Antibody Fv design against a clostridial Hpt domain

The binder covered a mostly helical surface of an Hpt domain-containing protein from an unclassified Clostridium, where aromatic and aliphatic side chains lay among polar and charged ones. Nothing was assayed: all structures and effects on binding were predicted by a model.

Target sequence: MNFDDGLEKLGINKGEIISRFANNTNLVEKFIKAFLKDNTYYELKEAVDNLDYKEIEIKAHTLKGISLNLSFHTLFLLCTELVNDIRAHKYNKIKELFLDIKNEYERICKIISSIN

Starting antibody Fv: VH: QVQLVQSGAEVKKPGASVKVSCKASGYTFTSYLMHWVRQAPGQGLEWMGTIFPKYDITNYAQKFQGRVSMTRDTSTSTVYMELSSLRYEDTAVYYCARAKQSWFDATPDSTSWFIAYWGQGTLVTVSS VL: QSVLTQPASVSGSPGQSITISCTGTSSDVGAIDRVSWYQQHPGKAPKLMIYEVTKRPSGVSSRFSGSKSGNTASLTISGLQAEDEADYYCFSSLGIANFVFGGGTKLTVL

Modelled complex:
Amino acid sequence: MNFDDGLEKLGINKGEIISRFANNTNLVEKFIKAFLKDNTYYELKEAVDNLDYKEIEIKAHTLKGISLNLSFHTLFLLCTELVNDIRAHKYNKIKELFLDIKNEYERICKIISSIN
Amino acid sequence: QVQLVQSGAEVKKPGASVKVSCKASGYTFTSYLMHWVRQAPGQGLEWMGTIFPKYDITNYAQKFQGRVSMTRDTSTSTVYMELSSLRYEDTAVYYCARAKQSWFDATPDSTSWFIAYWGQGTLVTVSS
Amino acid sequence: QSVLTQPASVSGSPGQSITISCTGTSSDVGAIDRVSWYQQHPGKAPKLMIYEVTKRPSGVSSRFSGSKSGNTASLTISGLQAEDEADYYCFSSLGIANFVFGGGTKLTVL
């Protein structure tokens, strides 16, 4: 699949992300593909498995920032909710939110892997 | 304390290449953009390019495309700038310069990647 | 593509206030909102004086202030002193891909 089709399947607003990179579409593609090399999701998974609330906050906040920069809006919103819940000492939805994060992360990575 | 320590001054002949190093300390090396900026004698500051060490992604000013290569070694927290096919007008002080904001701390309110920390500079003289 | 225009030189007497302008093009949304200012003495690396138009880093004298109006950012130095004699550069980024310095302004203290 070509890069423009990949952006559409990711649900990325093309105008928004291209503007963030000052119309450098090659640089946009490099950063989106580099997401496959980022280990933050797996570090978050480990923190959730251990119920390490401080580490969950740190890794969810990091994944939130990455998602904002790459216009992964669903992942950004999910990570934001998780960060807010941890800061509010609301731990009852962590596993549910993480399952939603996992599903969205896997969807994003599958689409990126299909870009030529 | 954030520190950027650059390699020493160099004298090169036209047509040669130069490789300047910048060793970073006092922060998470891979999380921040690193710029290279040069200044010819009596001239202003000129942005050459940027590297993001985490992903080894580079973005070069069009003027330097094809002559500049920016690399990094994450095991030594060092970035490198190599400029090839040197000309007399490439005589300048070369700075590495770290952006203030971590890539991973982006928020909707903070989108500027301004330079907060500078290396000491490396004089490269291109002379016959 | 953003271009930042600065006057080549400005001068003032000790104790006066001076202002250095940095004018961008209107075609680049937010360029002036992300201006930083650098002071450079001869033989030294530049020093950050102002960031995000108006913010001053810890350790920078309150005599240095930043502002904007329309498509122009300004650096103001009050109570001018001999050591303020230096080159001053504005800098802006438009996202992660465009970085530009103004041409620089030489401040002379008479």
């Amino acid at each position: 699949m070509n890069f423009d089709d990949g952006l559409e399947k990711l649900g990325i607003n093309k105008g928004e992300i291209i503007s963030r990179f000052a119309n450098n579409t090659n640089l946009v593609e490099k950063f989106i593909k580099a997401f496959l090399k980022d280990n933050t999701y797996y570090e978050l998974k480990e923190a959730v498995d251990n119920l390490d609330y401080k580490e969950i906050e740190i890794k969810a906040h990091t994944l939130k920032g990455i998602s904002l920069n790459l216009s992964f809006h669903t992942l950004f919103l999910l990570c934001t909710e998780l960060v807010n819940d941890i800061r509010a000492h609301k731990y009852n939805k962590i596993k549910e939110l993480f399952l939603d994060i996992k599903n969205e992360y896997e969807r994003i990575c599958k689409i990126i892997s299909s870009i030529n | 304390q954030v520190q950027l320590v650059q390699s020493g001054a160099e004298v090169k002949k036209p047509g040669a290449s130069v490789k300047v190093s910048c060793k970073a300390s006092g922060y998470t090396f891979t999380s921040y953009l690193m710029h290279w900026v040069r200044q010819a004698p009596g001239q202003g500051l000129e942005w050459m390019g940027t590297i993001f060490p985490k992903y080894d992604i580079t973005n070069y000013a069009q003027k330097f495309q094809g002559r500049v290569s920016m690399t990094r070694d994450t095991s030594t927290s060092t970035v490198y700038m190599e400029l090839s096919s040197l000309r007399y007008e490439d005589t300048a002080v070369y700075y590495c310069a770290r952006a203030k904001q971590s890539w991973f701390d982006a928020t909707p309110d903070s989108t500027s990647w301004f330079i907060a920390y500078w290396g000491q500079g490396t004089l490269v003289t291109v002379s016959s | 593509q953003s271009v930042l225009t600065q006057p080549a030189s400005v001068s003032g007497s000790p104790g006066q206030s001076i202002t250095i302008s940095c004018t961008g093009t209107s075609s680049d949304v937010g360029a002036i909102d992300r201006v930083s200012w650098y002071q450079q003495h001869p033989g030294k690396a530049p020093k950050l004086m102002i960031y995000e138009v108006t913010k001053r880093p810890s350790g920078v004298s309150s005599r240095f202030s930043g502002s904007k109006s329309g498509n122009t950012a300004s650096l103001t130095i009050s109570g001018l002193q001999a050591e303020d004699e230096a080159d001053y550069y504005c800098f802006s980024s438009l996202g992660i891909a465009n970085f530009v310095f103004g041409g620089g302004t030489k401040l002379t203290v008479l």

Residues are numbered sequentially along each chain, not by an antibody scheme. Binder residues are marked heavy-chain or light-chain. At the start, CDR-H2 lay against target Phe31 and its neighbours, CDR-H3 reached the stretch from target Thr62 to Asn69, and CDR-L3 sat by target Phe21. Each trial was made on, and compared with, the best design so far, called the parent.

Trial 1. Serine was put in place of light-chain Thr54, a CDR-L2 residue with no steady target contact. Predicted binding was unchanged. Serine made no lasting contact either, so the lost methyl group probably had no role at the interface. The parent was kept.

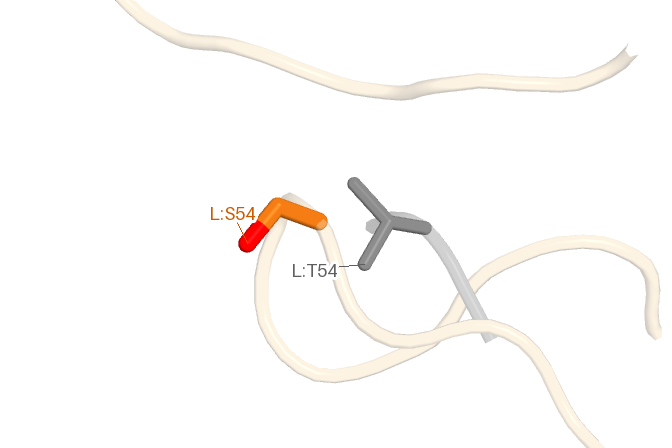
Serine in place of light-chain Thr54, with no target residue near enough to draw; close-ups show the old side chain in gray, the new in orange and target residues in blue. Throughout, dashed lines are the polar contacts of just the one model drawn; some don't hold up in repeat predictions, and the text doesn't count them.

Trial 2. Phenylalanine went in place of heavy-chain Trp103 in CDR-H3, which packed against target Phe21, Phe31 and Asn69 and hydrogen-bonded to Asn69 through its backbone. The mutation left predicted binding about the same and was not retained. The smaller ring lost Phe21 but preserved the rest, suggesting that the full reach of the indole was dispensable.

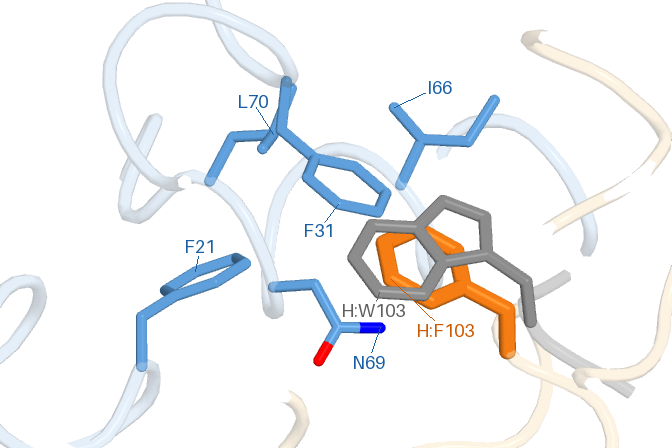
Phenylalanine in place of heavy-chain Trp103, beside target Phe21, Phe31 and Asn69.

Trial 3. This trial combined tryptophan in place of heavy-chain Tyr55 with glycine in place of heavy-chain Asp105. The tyrosine, in CDR-H2, rested on target Phe31, Ala34 and Asp38 and hydrogen-bonded to Asp38; the CDR-H3 aspartate only grazed target His61. Predicted binding was essentially unchanged, and the parent stood. Tryptophan, also an aromatic donor, kept the tyrosine's contacts and added target Ile66, while glycine had no steady partner. Heavy-chain Lys54 gained a salt bridge to Asp38, but packing on target Phe21 and Phe31 thinned elsewhere, so gains and losses may have cancelled.

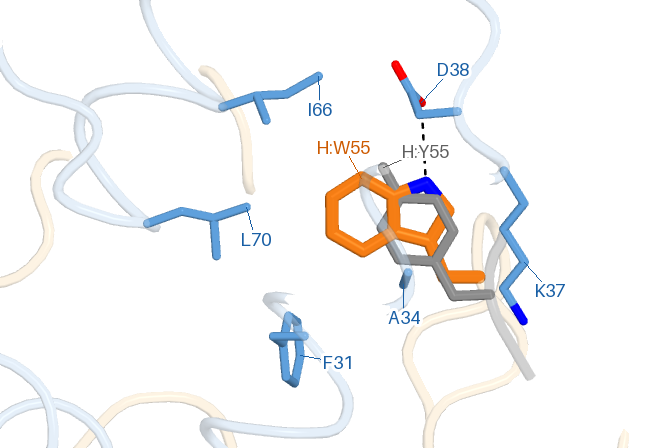
Tryptophan in place of heavy-chain Tyr55, near target Phe31, Ala34, Asp38 and Ile66.

Trial 4. Leucine was placed at heavy-chain Ile57, which lay on target Lys30 and Phe31, and methionine at heavy-chain Phe104, which lay on target Thr62 and Ile66. The design was predicted to bind more weakly and was dropped. Both new residues kept the same partners, though CDR-L3 lost some packing on target Phe21 and Phe31. A flexible methionine may have fitted less well than a rigid ring, but the mutations were not separated.

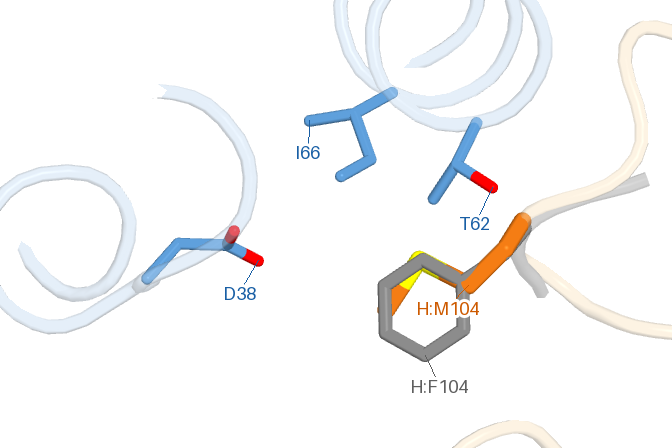
Methionine in place of heavy-chain Phe104, with target Asp38, Thr62 and Ile66.

Trial 5. Glutamate was tried in place of heavy-chain Ser112, a CDR-H3 residue without a lasting target contact. No real change in binding was predicted. The glutamate found no partner, so its charge presumably went unfelt by the target. The parent remained.

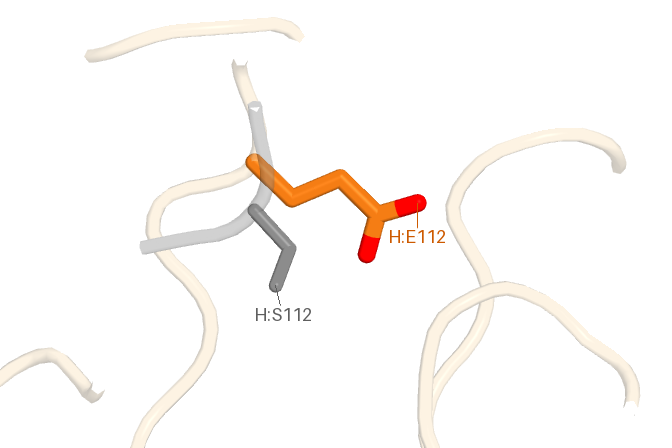
Glutamate in place of heavy-chain Ser112, with no target residue close enough to show.

Trial 6. CDR-L3 received arginine in place of light-chain Leu94, which brushed target Arg20 and Ala22, and leucine in place of light-chain Ile96, which packed against target Phe21, Leu27 and Phe31. Predicted binding was unchanged, and neither mutation was kept. Arginine only skimmed Ala22. Leucine lost Leu27 but held both phenylalanines, which was perhaps enough to preserve the hydrophobic fit.

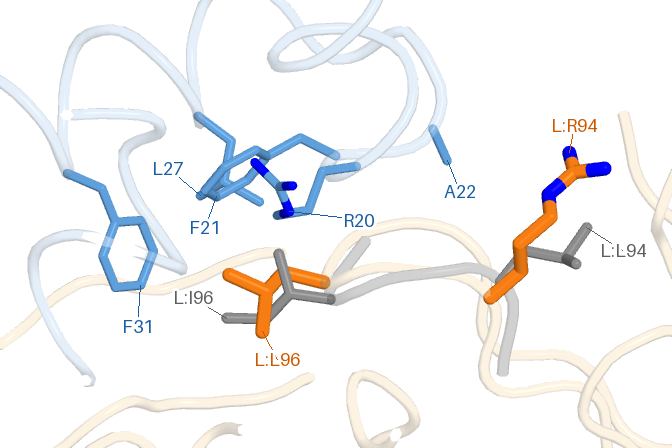
Arginine in place of light-chain Leu94 and leucine in place of light-chain Ile96, near target Arg20, Phe21, Ala22, Leu27 and Phe31.

Trial 7. Alanine in place of heavy-chain Thr58, a CDR-H2 residue in faint contact with target Leu27 and Lys30, was paired with phenylalanine in place of heavy-chain Trp103, the residue on target Phe21, Phe31 and Asn69. Predicted binding was improved, and this design became the parent. Alanine grazed only Leu27, and phenylalanine behaved as in trial 2. Light-chain Ile96 gained target Arg20 and lost Phe31, while light-chain Ala97 lost its packing on Phe21. Since phenylalanine alone had been neutral, the gain probably needed the alanine, by itself or in combination; the contacts did not show why.

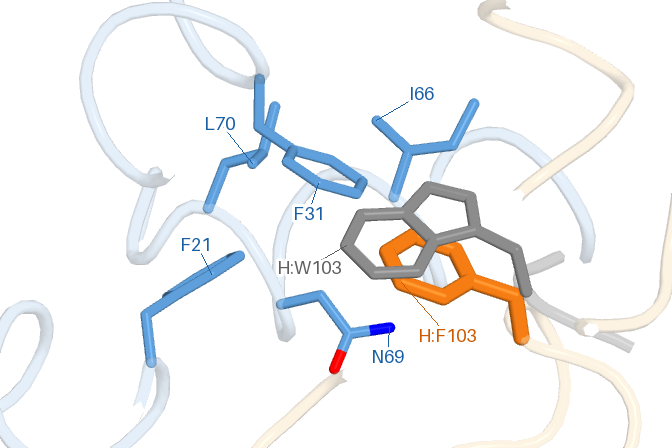
Phenylalanine in place of heavy-chain Trp103, among target Phe21, Phe31, Ile66 and Asn69.

Trial 8. Phenylalanine was introduced in place of heavy-chain Lys54, which made only glancing contact with target Asp38 and Thr40 from CDR-H2. The mutation was predicted to stabilize the complex and was carried forward. The ring settled against target Thr62 and Ile66, the patch also used by heavy-chain Phe104. Covering more of this largely nonpolar surface was probably worth more than a loosely placed positive charge.

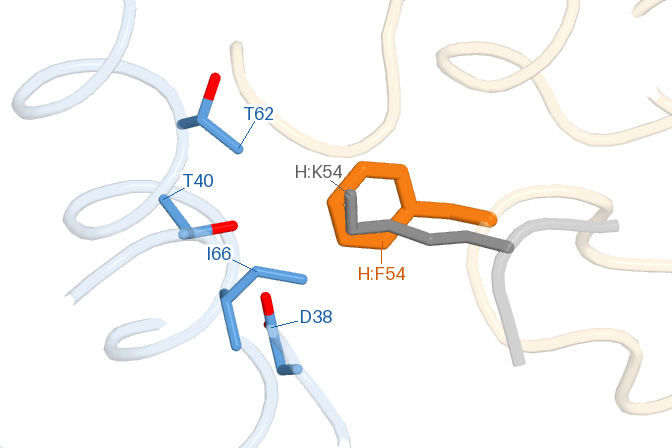
Phenylalanine in place of heavy-chain Lys54, with target Asp38, Thr40, Thr62 and Ile66.

Trial 9. Leucine went in place of heavy-chain Phe103, which contacted target Phe31 and Asn69, and tyrosine in place of heavy-chain Phe104, on target Thr62 and Ile66. Predicted binding was greatly reduced, so the parent stayed. Both residues kept their partners; leucine added Ile66, and tyrosine hydrogen-bonded to target Asp38. Heavy-chain Asp105, however, lost a hydrogen bond that it made to target His61 in the parent. The loop may have been displaced, and the added contacts evidently did not compensate.

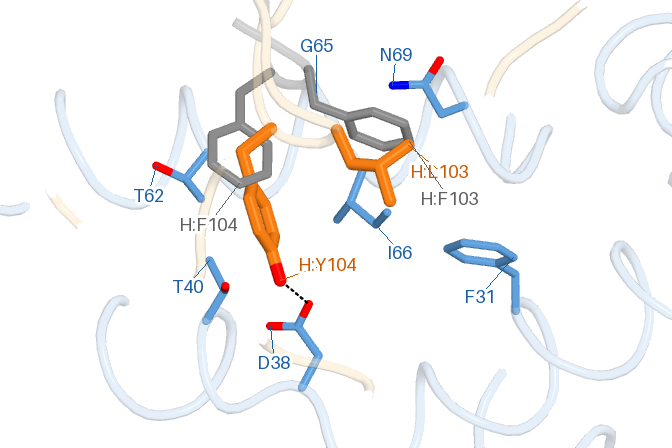
Leucine and tyrosine in place of heavy-chain Phe103 and Phe104, near target Phe31, Asp38, Thr62, Ile66 and Asn69.

Trial 10. CDR-H2 took leucine in place of heavy-chain Phe52, which sat on target Phe31, and asparagine in place of heavy-chain Tyr55, which spanned target Phe31, Ala34 and Asp38. This design was predicted to bind far more weakly and was discarded. Leucine still met Phe31, but the short asparagine hardly reached Phe31 or Ala34 and lacked the hydrogen bond to Asp38. That loss was a plausible cause, although removing the ring at position 52 could also have contributed.

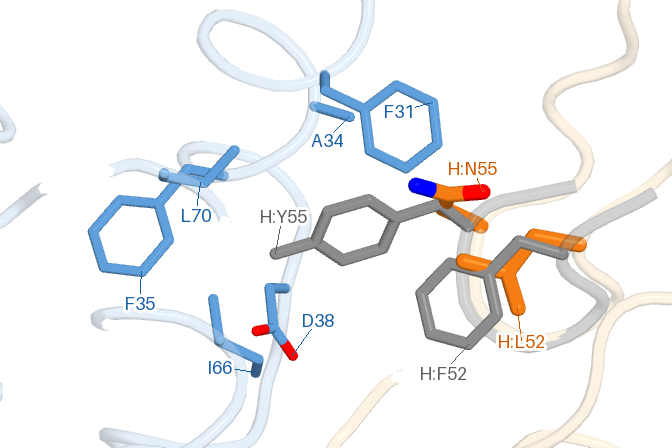
Leucine in place of heavy-chain Phe52 and asparagine in place of heavy-chain Tyr55, by target Phe31, Ala34 and Asp38.

Trial 11. Tyrosine in place of heavy-chain Phe104, the ring on target Thr62 and Ile66, was tried alone. It was predicted to destabilize the complex severely and was not kept. The ring retained both partners, but this time its hydroxyl made no hydrogen bond to the target. The site may have had little room for an extra polar group, and this mutation could have been enough to account for trial 9.

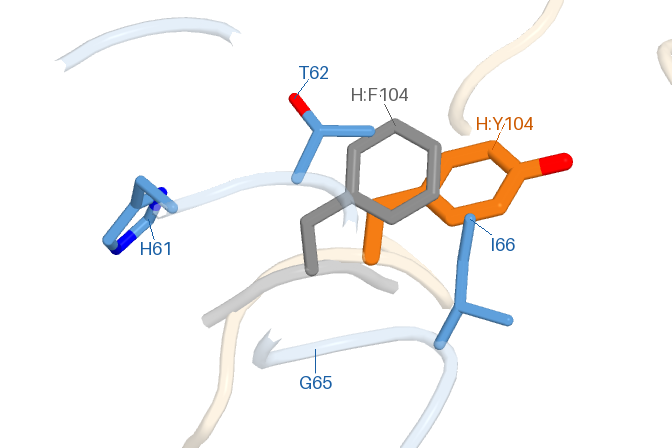
Tyrosine in place of heavy-chain Phe104, beside target His61, Thr62, Gly65 and Ile66.

Trial 12. Threonine was put in place of light-chain Gly95, which lightly touched target Arg20 and Ala22 from CDR-L3. Predicted binding was reduced, leaving the parent as it was. Threonine packed against both residues, so the contacts did not explain the result. The loop may have needed a backbone conformation that suits glycine better than a β-branched residue.

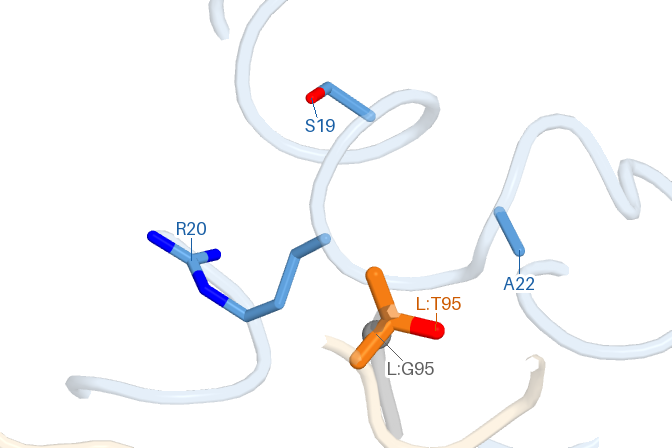
Threonine in place of light-chain Gly95, near target Ser19, Arg20 and Ala22.

Trial 13. Leucine in place of heavy-chain Phe103, on target Phe31 and Asn69, was combined with methionine in place of heavy-chain Thr107, which just reached target Leu68. Much weaker binding was predicted, and both were dropped. Methionine packed against Leu68, but leucine kept only the backbone hydrogen bond to Asn69, and heavy-chain Tyr55 lost its hold on target Asp38. An aromatic ring at position 103 may have helped seat the binder, though leucine was never tested alone.

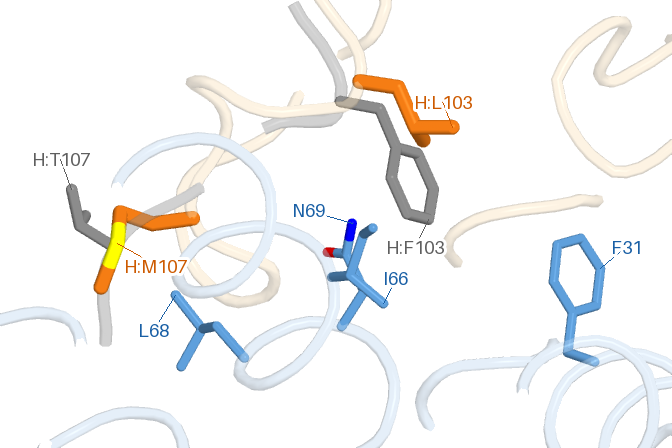
Leucine in place of heavy-chain Phe103 and methionine in place of heavy-chain Thr107, with target Phe31, Leu68 and Asn69.

Trial 14. Leucine was tried in place of heavy-chain Phe104, which covered target Thr62 and Ile66. Predicted binding was sharply reduced, and the parent was retained. Leucine reached Ile66 but not Thr62. Taken with the methionine and tyrosine variants, this suggested that the site needed phenylalanine's flat, wholly nonpolar shape, with neither hydrophobicity nor aromaticity sufficient alone.

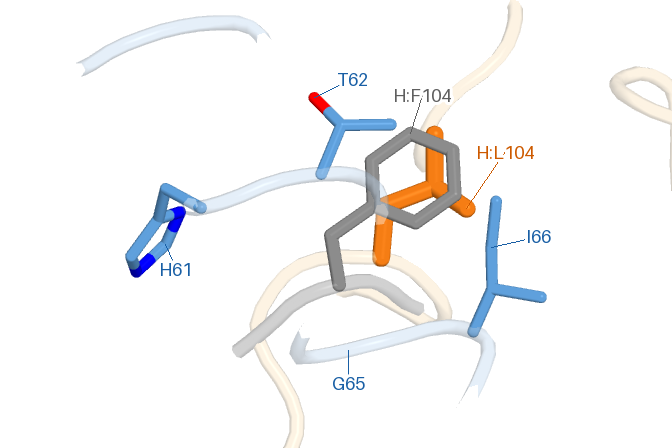
Leucine in place of heavy-chain Phe104, next to target His61, Thr62, Gly65 and Ile66.

Trial 15. Methionine went in place of light-chain Ala97, a CDR-L3 residue that in the parent only skirted target Phe21, Ala22, Asn24 and Leu27. The design was predicted to bind more tightly and became the parent. Methionine packed against target Leu27 and Phe31, its long, flexible side chain probably filling hydrophobic space that alanine had left open.

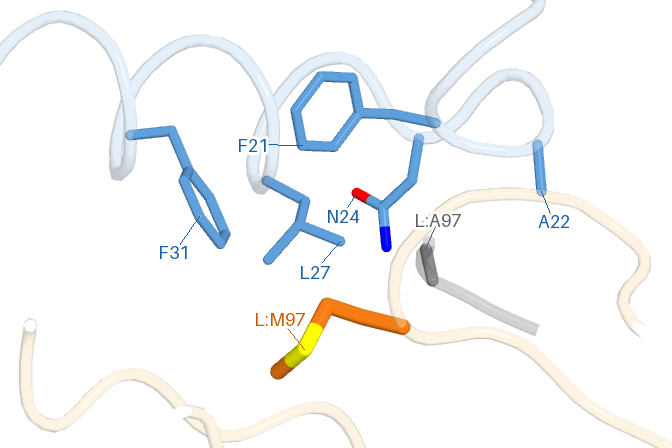
Methionine in place of light-chain Ala97, among target Phe21, Ala22, Asn24, Leu27 and Phe31.

The design from trial 15 was the best overall, carrying heavy-chain Phe54, Ala58 and Phe103 and light-chain Met97. Its predicted binding was greatly improved over the start, and its interface was modelled with confidence.

Final antibody Fv: VH: QVQLVQSGAEVKKPGASVKVSCKASGYTFTSYLMHWVRQAPGQGLEWMGTIFPFYDIANYAQKFQGRVSMTRDTSTSTVYMELSSLRYEDTAVYYCARAKQSFFDATPDSTSWFIAYWGQGTLVTVSS VL: QSVLTQPASVSGSPGQSITISCTGTSSDVGAIDRVSWYQQHPGKAPKLMIYEVTKRPSGVSSRFSGSKSGNTASLTISGLQAEDEADYYCFSSLGIMNFVFGGGTKLTVL

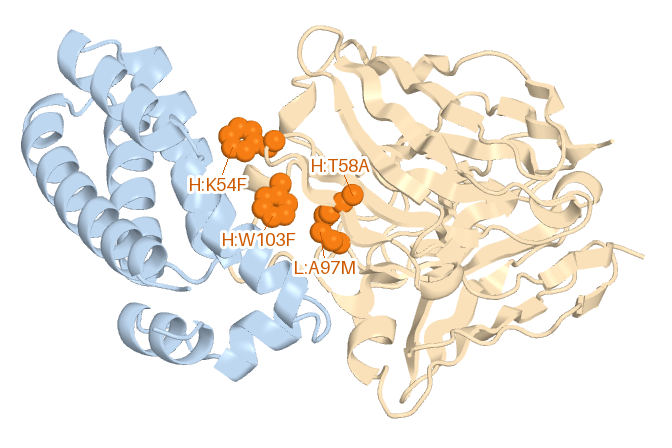
The final complex, with the target in pale blue, the binder in pale orange and side chains that differ from the start as orange spheres.

Against this target, the predictions favored nonpolar cover centred on its Phe31 and Ile66. Heavy-chain Phe52, Tyr55 and Phe103 met both, while heavy-chain Ile57 and light-chain Met97 added aliphatic packing on Phe31. Target Thr62 and Ile66 were best served by phenylalanine at heavy-chain 104. Phenylalanine was also favored over lysine at heavy-chain 54, although it was not among the firm contacts of the final model. Heavy-chain 55 appeared to suit a large aromatic able to donate a hydrogen bond to target Asp38. Other hydrogen bonds joined heavy-chain Asn59 to target Asn24, heavy-chain Asp105 to target His61, the heavy-chain Phe103 backbone to target Asn69, and the light-chain Ile96 backbone to that of target Arg20.

The predictions disfavored tyrosine or leucine at heavy-chain 104, threonine in place of light-chain Gly95, and combinations that removed the rings at heavy-chain 52 and 55 or at 103. They gave no reason to alter positions out of contact with the target.